How can a small helical protein cover an oily surface that has charges scattered around it? That is the problem posed by this site on a tetratricopeptide repeat-containing protein from Alphaproteobacteria, where helices display aromatic and aliphatic side chains alongside acidic ones. Burying the nonpolar groups is generally rewarding, but a charge stripped of water needs a new partner.

The target's sequence is: MSDRKYISLDDIFVLSQLGAHAVVYGLGDKVQKTLEFIQTECADNAGGFLMQSIHLFSSGKVKEAIAFLEASPALSAEKNRDEALAFHLLLLQADGQTARIRQLGNHYLATNAITSESAHYAVRTILQDIEG

The starting design, a 78-residue minibinder, is: SSEEAKKLIRKAARKSKKGKEPSVAEIVAASELADDENEVIDIIIEEFEADGDLDDDDRRNLLLALIVVAVMYKWLGL

This is the structural model for those sequences.
């Protein structure tokens, strides 16, 4: 495309589909520019940052995935924030940062910060797992 | 249809739980055929927990699958 003012919302949606599916199928290396574009165009949605962090995680780069997610706007995003918060705890668990999981996870539950069923289940499950 | 989607989700979740491929990707693909995110989430949890306690790898795969499915429904309009 020669001019970004002609990129429709439908085009961004298709690129998001491409980027997300590629990461899920283990092809995240092929869509790095696509994910960067989505992150720029949809910075209020955690999804683009989440998919990049998931790609890093599935590549064995747990600390990089944490650093990327924490530096991004995903944990304060307007959309899909719940999923980003839950995934962040999953990353911290993979990295052995149990004290941070306890602090953040208990805070999220006490303040009802997470309303998504999947994210809420993930937070509770991670907290139960580290408590033994 | 919805019932066909549920069958595929159950099949994909059971394969993923056994530590075999397919992974989260097949759960996501099957979930795209369903209409209701919460129903999909319930089926995934049910199939992963069917045989009792999860080991660490299965639990991680379950949580990753749930997070990815939720993002796909909310972000991508499944």
């Amino acid at each position: 495309m020669s001019d970004r003012k002609y990129i429709s919302l439908d085009d961004i949606f298709v690129l998001s589909q491409l980027g997300a599916h590629a990461v899920v199928y283990g092809l995240g290396d092929k869509v790095q520019k696509t994910l960067e574009f989505i992150q720029t165009e949809c910075a209020d949605n955690a999804g683009g940052f989440l998919m990049q962090s998931i790609h890093l995680f599935s590549s064995g780069k747990v600390k990089e995935a944490i650093a990327f997610l924490e530096a991004s706007p995903a944990l304060s995003a307007e959309k899909n924030r719940d999923e980003a918060l839950a995934f962040h705890l999953l990353l911290l668990q993979a990295d052995g940062q149990t004290a941070r999981i306890r602090q953040l996870g208990n805070h999220y539950l006490a303040t009802n910060a997470i309303t998504s069923e999947s994210a809420h289940y993930a937070v509770r499950t991670i907290l139960q797992d580290i408590e033994g | 249809s919805s019932e066909e989607a549920k069958k595929l989700i159950r099949k994909a979740a059971r394969k993923s739980k056994k530590g075999k491929e397919p992974s989260v990707a097949e759960i996501v693909a099957a979930s795209e055929l369903a209409d209701d995110e919460n129903e999909v989430i319930d089926i995934i949890i049910e199939e992963f927990e069917a045989d009792g306690d999860l080991d660490d790898d299965d639990r991680r795969n379950l949580l990753l699958a749930l997070i990815v499915v939720a993002v796909m429904y909310k972000w991508l309009g499944l």

Every structure and outcome here is computed by a predictive model, and no binding has been measured. Each round edits the binder and compares the result with the best design so far.

## Round 1: R59K

What does R59K, in the binder's fourth helix, do? It leaves predicted binding about the same. The arginine packs against target T125 and D129 and forms a salt bridge with D129. Lysine gives up the packing but keeps the bridge, which suggests that either positive side chain can serve. The starting design stays.

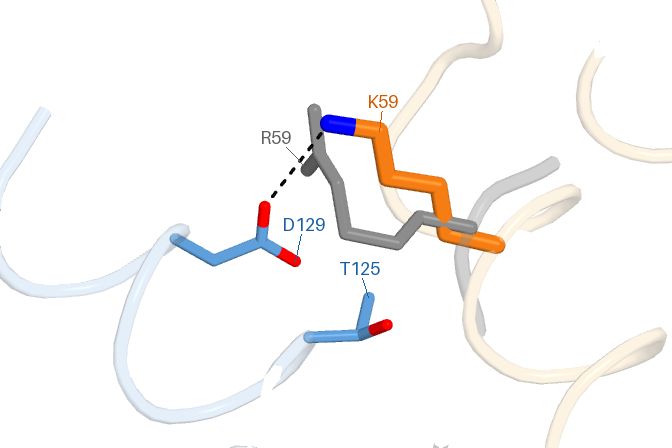
R59K beside target T125 and D129, with the old side chain in gray, the new one in orange and target residues in blue. Throughout, dashed lines are the polar contacts of just the one model drawn; the text counts only contacts that most of the models share.

## Round 2: S23A

Does S23A, in a binder loop, make a difference? It is predicted to improve binding. Neither serine nor alanine has a steady contact with the target, and elsewhere binder W75 stops packing against target N45, so the contacts do not explain the gain. The edit is carried forward.

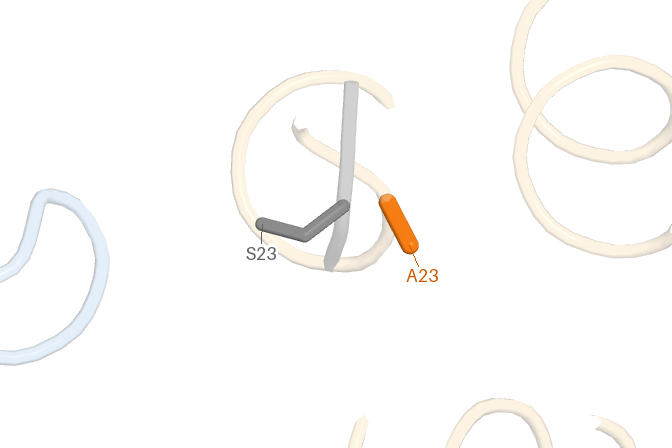
S23A, with no target residue near enough to be drawn.

## Round 3: D42N and G77S

How does the binder fare with D42N in its third helix and G77S near its C-terminus? The calculation shows no clear preference. Asparagine removes a negative charge that sits close to target E117, and serine adds a backbone hydrogen bond with target K79. Both look helpful on paper, yet together they bring no gain and are dropped.

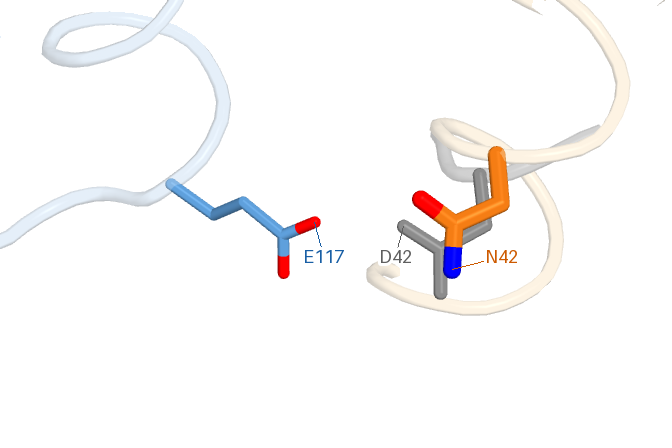
D42N near target E117.

## Round 4: D56N and L62A

What follows from D56N and L62A, both in the fourth helix? The pair is predicted to impair binding. Asparagine ends the like-charge approach to target D129, while alanine loses the leucine's packing against target Y121. Binder R59 also slips off target T125, though some neighbors gain contacts. The lost nonpolar bulk may be the cost, but the two edits cannot be separated. Neither is kept.

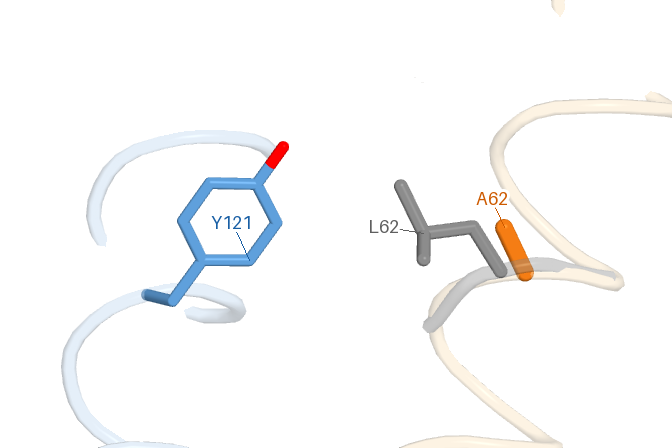
L62A near target Y121.

## Round 5: M72P and L78R

What about M72P in the fourth helix, with L78R at the C-terminus? This variant underperforms in silico and is set aside. Methionine packs against target A20 and H21, whereas proline reaches only Q17, and binder W75 loses target M51. Position 78 has no steady contact either way. Proline lacks the amide hydrogen that a helix needs, making it a plausible, though unproven, cause.

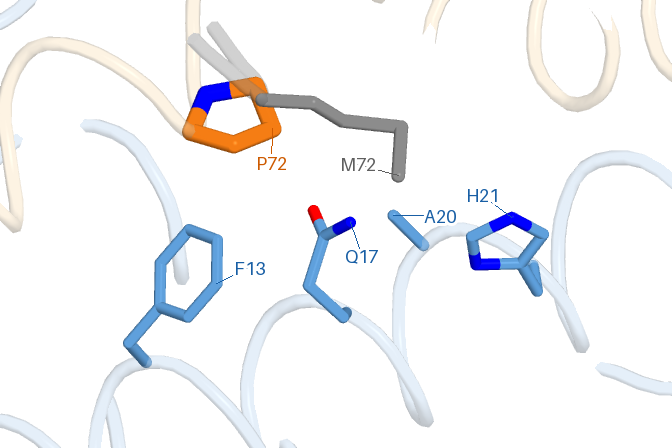
M72P with target F13, Q17, A20 and H21.

## Round 6: L76W

How does L76W, at the end of the fourth helix, compare? It performs about equally in silico. Leucine and tryptophan both pack against target F13, so the larger ring appears to find nothing extra to hold. Leucine stays.

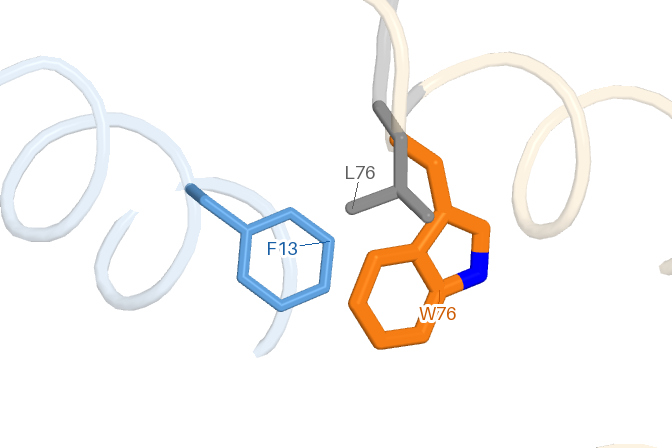
L76W beside target F13.

## Round 7: R60W and G77E

What happens when R60W in the fourth helix accompanies G77E in the tail? Predicted binding hardly moves. Tryptophan keeps the arginine's contact with target F57 and adds L90, and glutamate makes a backbone hydrogen bond with target K79. Binder L64, however, loses target F87. Gains and losses may cancel, and the edits are not retained.

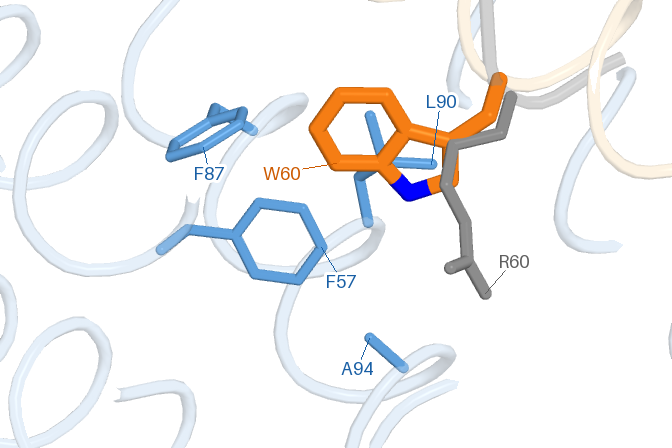
R60W among target F57, F87, L90 and A94.

## Round 8: M72F

What is the effect of M72F in the fourth helix? The calculation rates it level with the best design so far. Phenylalanine preserves the methionine's packing against target A20 and H21 and extends to target V24. The ring seems to suit this patch, but the added contact brings no clear advantage, and the edit is not adopted in this round.

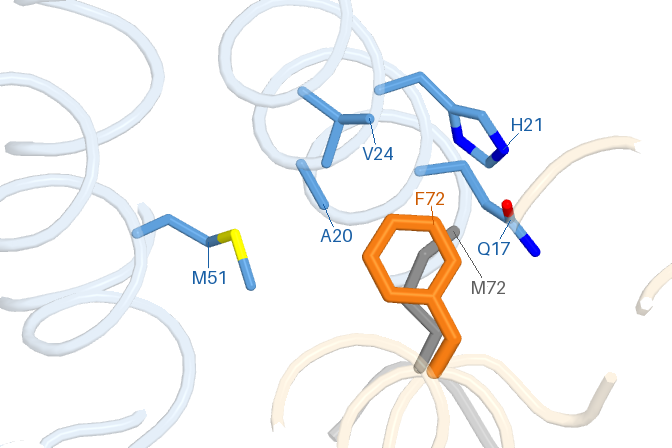
M72F with target Q17, A20, H21, V24 and M51.

## Round 9: L64F

Does L64F, midway along the fourth helix, change the prediction? Not appreciably. Leucine packs against target I54 and F87, and phenylalanine adds F57 and L90. Meanwhile binder R60 loses target F57, L62 loses target Y121, and K74 loses its salt bridge with target E83. The ring apparently gains ground at the expense of other contacts, and leucine remains.

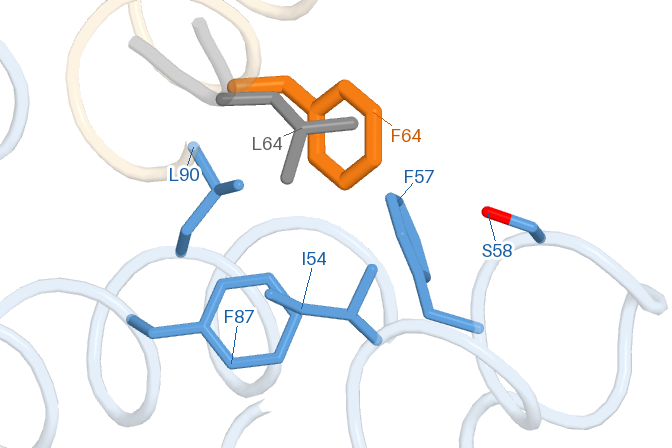
L64F among target I54, F57, S58, F87 and L90.

## Round 10: D56E

Where does D56E, early in the fourth helix, leave the design? It is neither favored nor disfavored by the calculation. Aspartate lies near the like-charged target D129, while the longer glutamate has no steady contact. Relieving this repulsion seems to be worth little, so the edit is dropped.

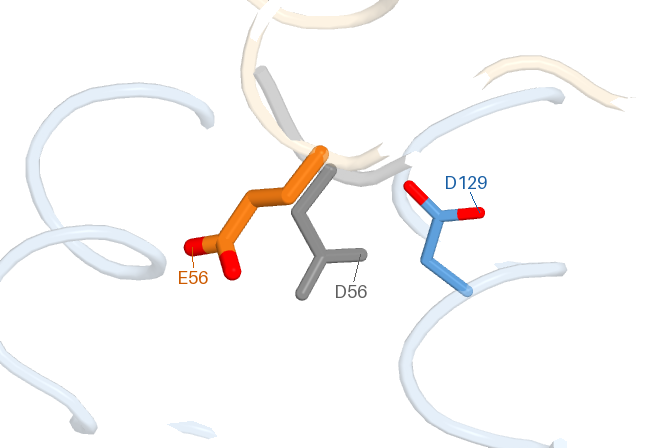
D56E near target D129.

## Round 11: A25I

How is A25I, in the binder's second helix, received? It is predicted to diminish binding and is discarded. Both side chains pack against target V24 and Y25, but other contacts shift: binder F48 meets target Y121 and T125, while R59 stops packing against T125 and D129. A bulky, branched residue may fit poorly where alanine lets the helices lie close, nudging the whole binder.

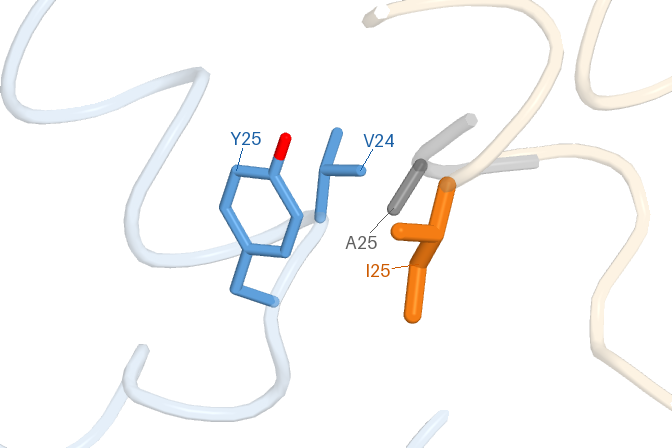
A25I against target V24 and Y25.

## Round 12: D58E and M72F

What comes of combining D58E with M72F in the fourth helix? The combination outperforms the best design so far in silico, and both edits are carried forward. Phenylalanine again adds target V24 to A20 and H21, while binder L64 loses target F87. Position 58 has no steady contact before or after. Since M72F alone is neutral, D58E seems to contribute, by itself or through the pairing, but the contacts do not show how.

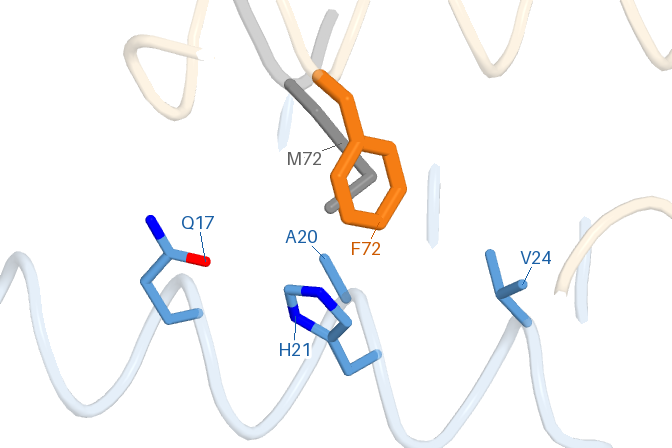
M72F with target Q17, A20, H21 and V24.

## Round 13: L66G

What does the model make of L66G, in the middle of the fourth helix? Binding is predicted to be greatly impaired. Leucine packs against target Y121, whereas glycine offers only a backbone hydrogen bond with target S118, and binder R59 loses its packing as well. Glycine probably both uncovers the tyrosine ring and loosens the helix that bears most of the interface. Leucine is retained.

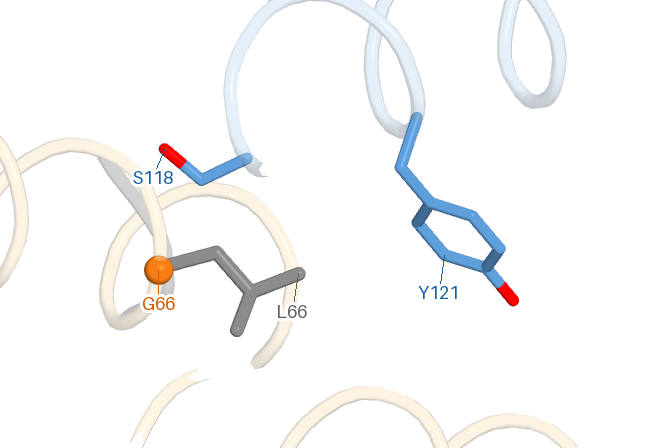
L66G near target S118 and Y121.

## Round 14: R59D and K74R

How do R59D and K74R, toward opposite ends of the fourth helix, turn out? They are strongly disfavored by the calculation and are rejected. Beforehand, R59 forms a salt bridge with target D129, and K74 forms one with target E83 while hydrogen bonding to S116. Afterward, the model cannot place the binder reliably, so new contacts are unknown. Setting an acid opposite D129 is the likelier problem, although K74R is not tested alone.

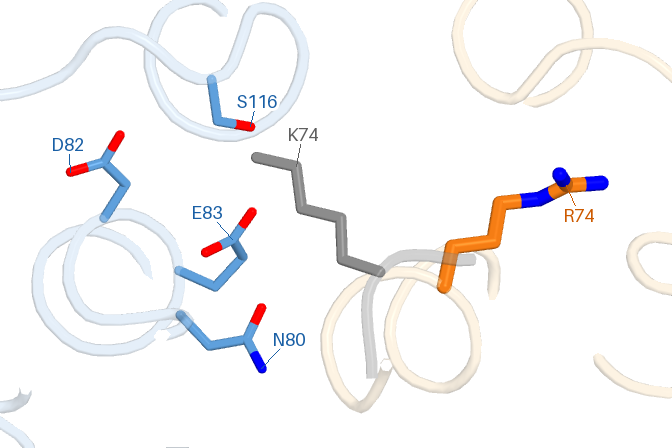
K74R with target N80, D82, E83 and S116.

## Round 15: R60V and F72H

What results from R60V and F72H in the fourth helix? The variant underperforms by a wide margin in silico, and neither edit survives. Valine still packs against target F57. Histidine, however, abandons the phenylalanine's contacts with target A20, H21 and V24 and only grazes Q17. Binder I67, W75 and L76 also lose contacts. A polar ring may be ill suited to this patch, though valine, a poor helix former, could share the blame.

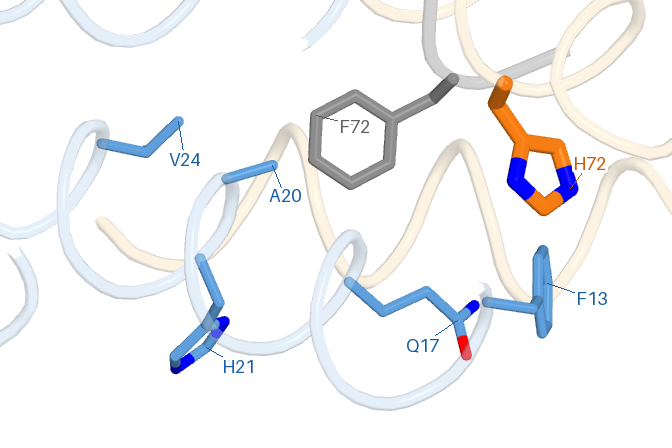
F72H with target F13, Q17, A20, H21 and V24.

## Round 16: E32K and K74S

And if E32K in the second helix is joined by K74S in the fourth? The pair is predicted to boost binding and is carried forward. Lysine 32 hydrogen bonds to target H21, as the glutamate does. Serine 74 trades the salt bridge with target E83 and the hydrogen bond with S116 for hydrogen bonds with N80 and E83. Binder L64 regains target F87, while W75 loses target I38. A short polar group may sit comfortably at this rim, but neither edit can be credited alone.

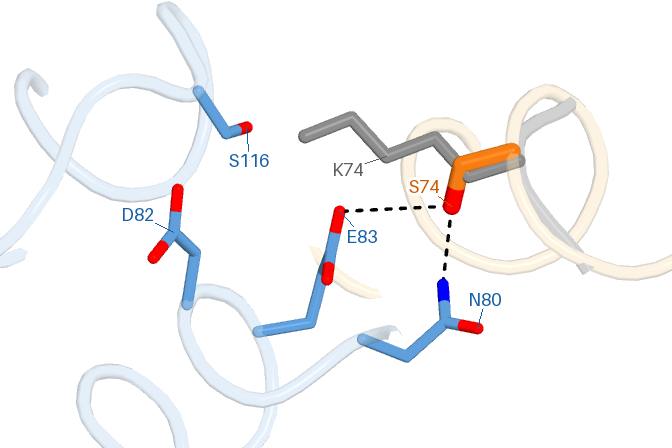
K74S with target N80, D82, E83 and S116.

## Round 17: L63H

What does L63H, in the fourth helix, bring? Predicted binding is essentially unchanged. Leucine packs against target L90, Y121, A122, T125 and I126. Histidine loses L90 and Y121 but hydrogen bonds to T125, and binder R60 picks up target L90 and A94. These new contacts may make up for the lost ones. The edit is not kept.

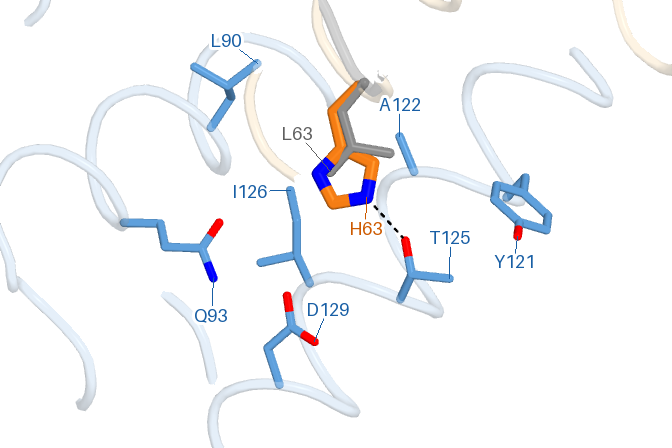
L63H among target L90, Y121, A122, T125 and I126.

## Round 18: R59K

How does R59K fare in the design as it now stands? The two versions come out about even in silico. Lysine keeps both the salt bridge and the packing with target D129 but loses T125, and binder L63 loses target L90. As in round 1, the charge pair appears to matter more than the side chain's shape. Arginine stays.

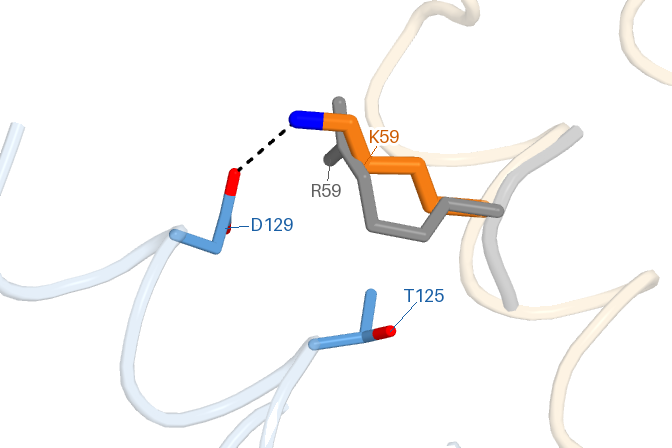
R59K beside target T125 and D129.

## What the target wants

The best design overall comes from round 16 and carries S23A, E32K, D58E, M72F and K74S. It is predicted to bind far better than the starting design, with a confidently modelled interface.

Its sequence is: SSEEAKKLIRKAARKSKKGKEPAVAEIVAASKLADDENEVIDIIIEEFEADGDLDDDERRNLLLALIVVAVFYSWLGL

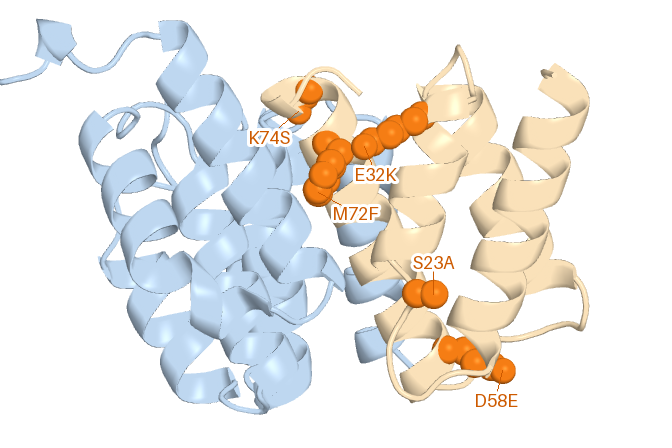
The whole final complex, with the target in pale blue, the binder in pale orange and side chains that differ from the start as orange spheres.

The predictions favor an intact fourth helix with a largely nonpolar face. Binder L63, L64, L66 and I67 cover the target surface around F87, L90 and Y121, while V71, F72, W75 and L76 cover the region around S16, A20, H21 and M51. Position 66 does much better with leucine than with glycine, and position 72 suits phenylalanine or methionine. Position 63 tolerates a histidine that can hydrogen bond, and larger aromatics at 60, 64 or 76 show no clear benefit. In the second helix, a small residue is preferred at 25, facing target V24 and Y25.

Around the edge, the favored designs keep arginine or lysine at 59 to pair with target D129. The best also has serine at 74 beside target N80 and E83 and lysine at 32 beside target H21, two edits tested only together. A23 and E58 are worth retaining despite having no steady target contact.

The calculations argue against glycine at 66 and isoleucine at 25. Less certainly, because each comes with a second edit, they also argue against an acid at 59, alanine at 62, and proline or histidine at 72.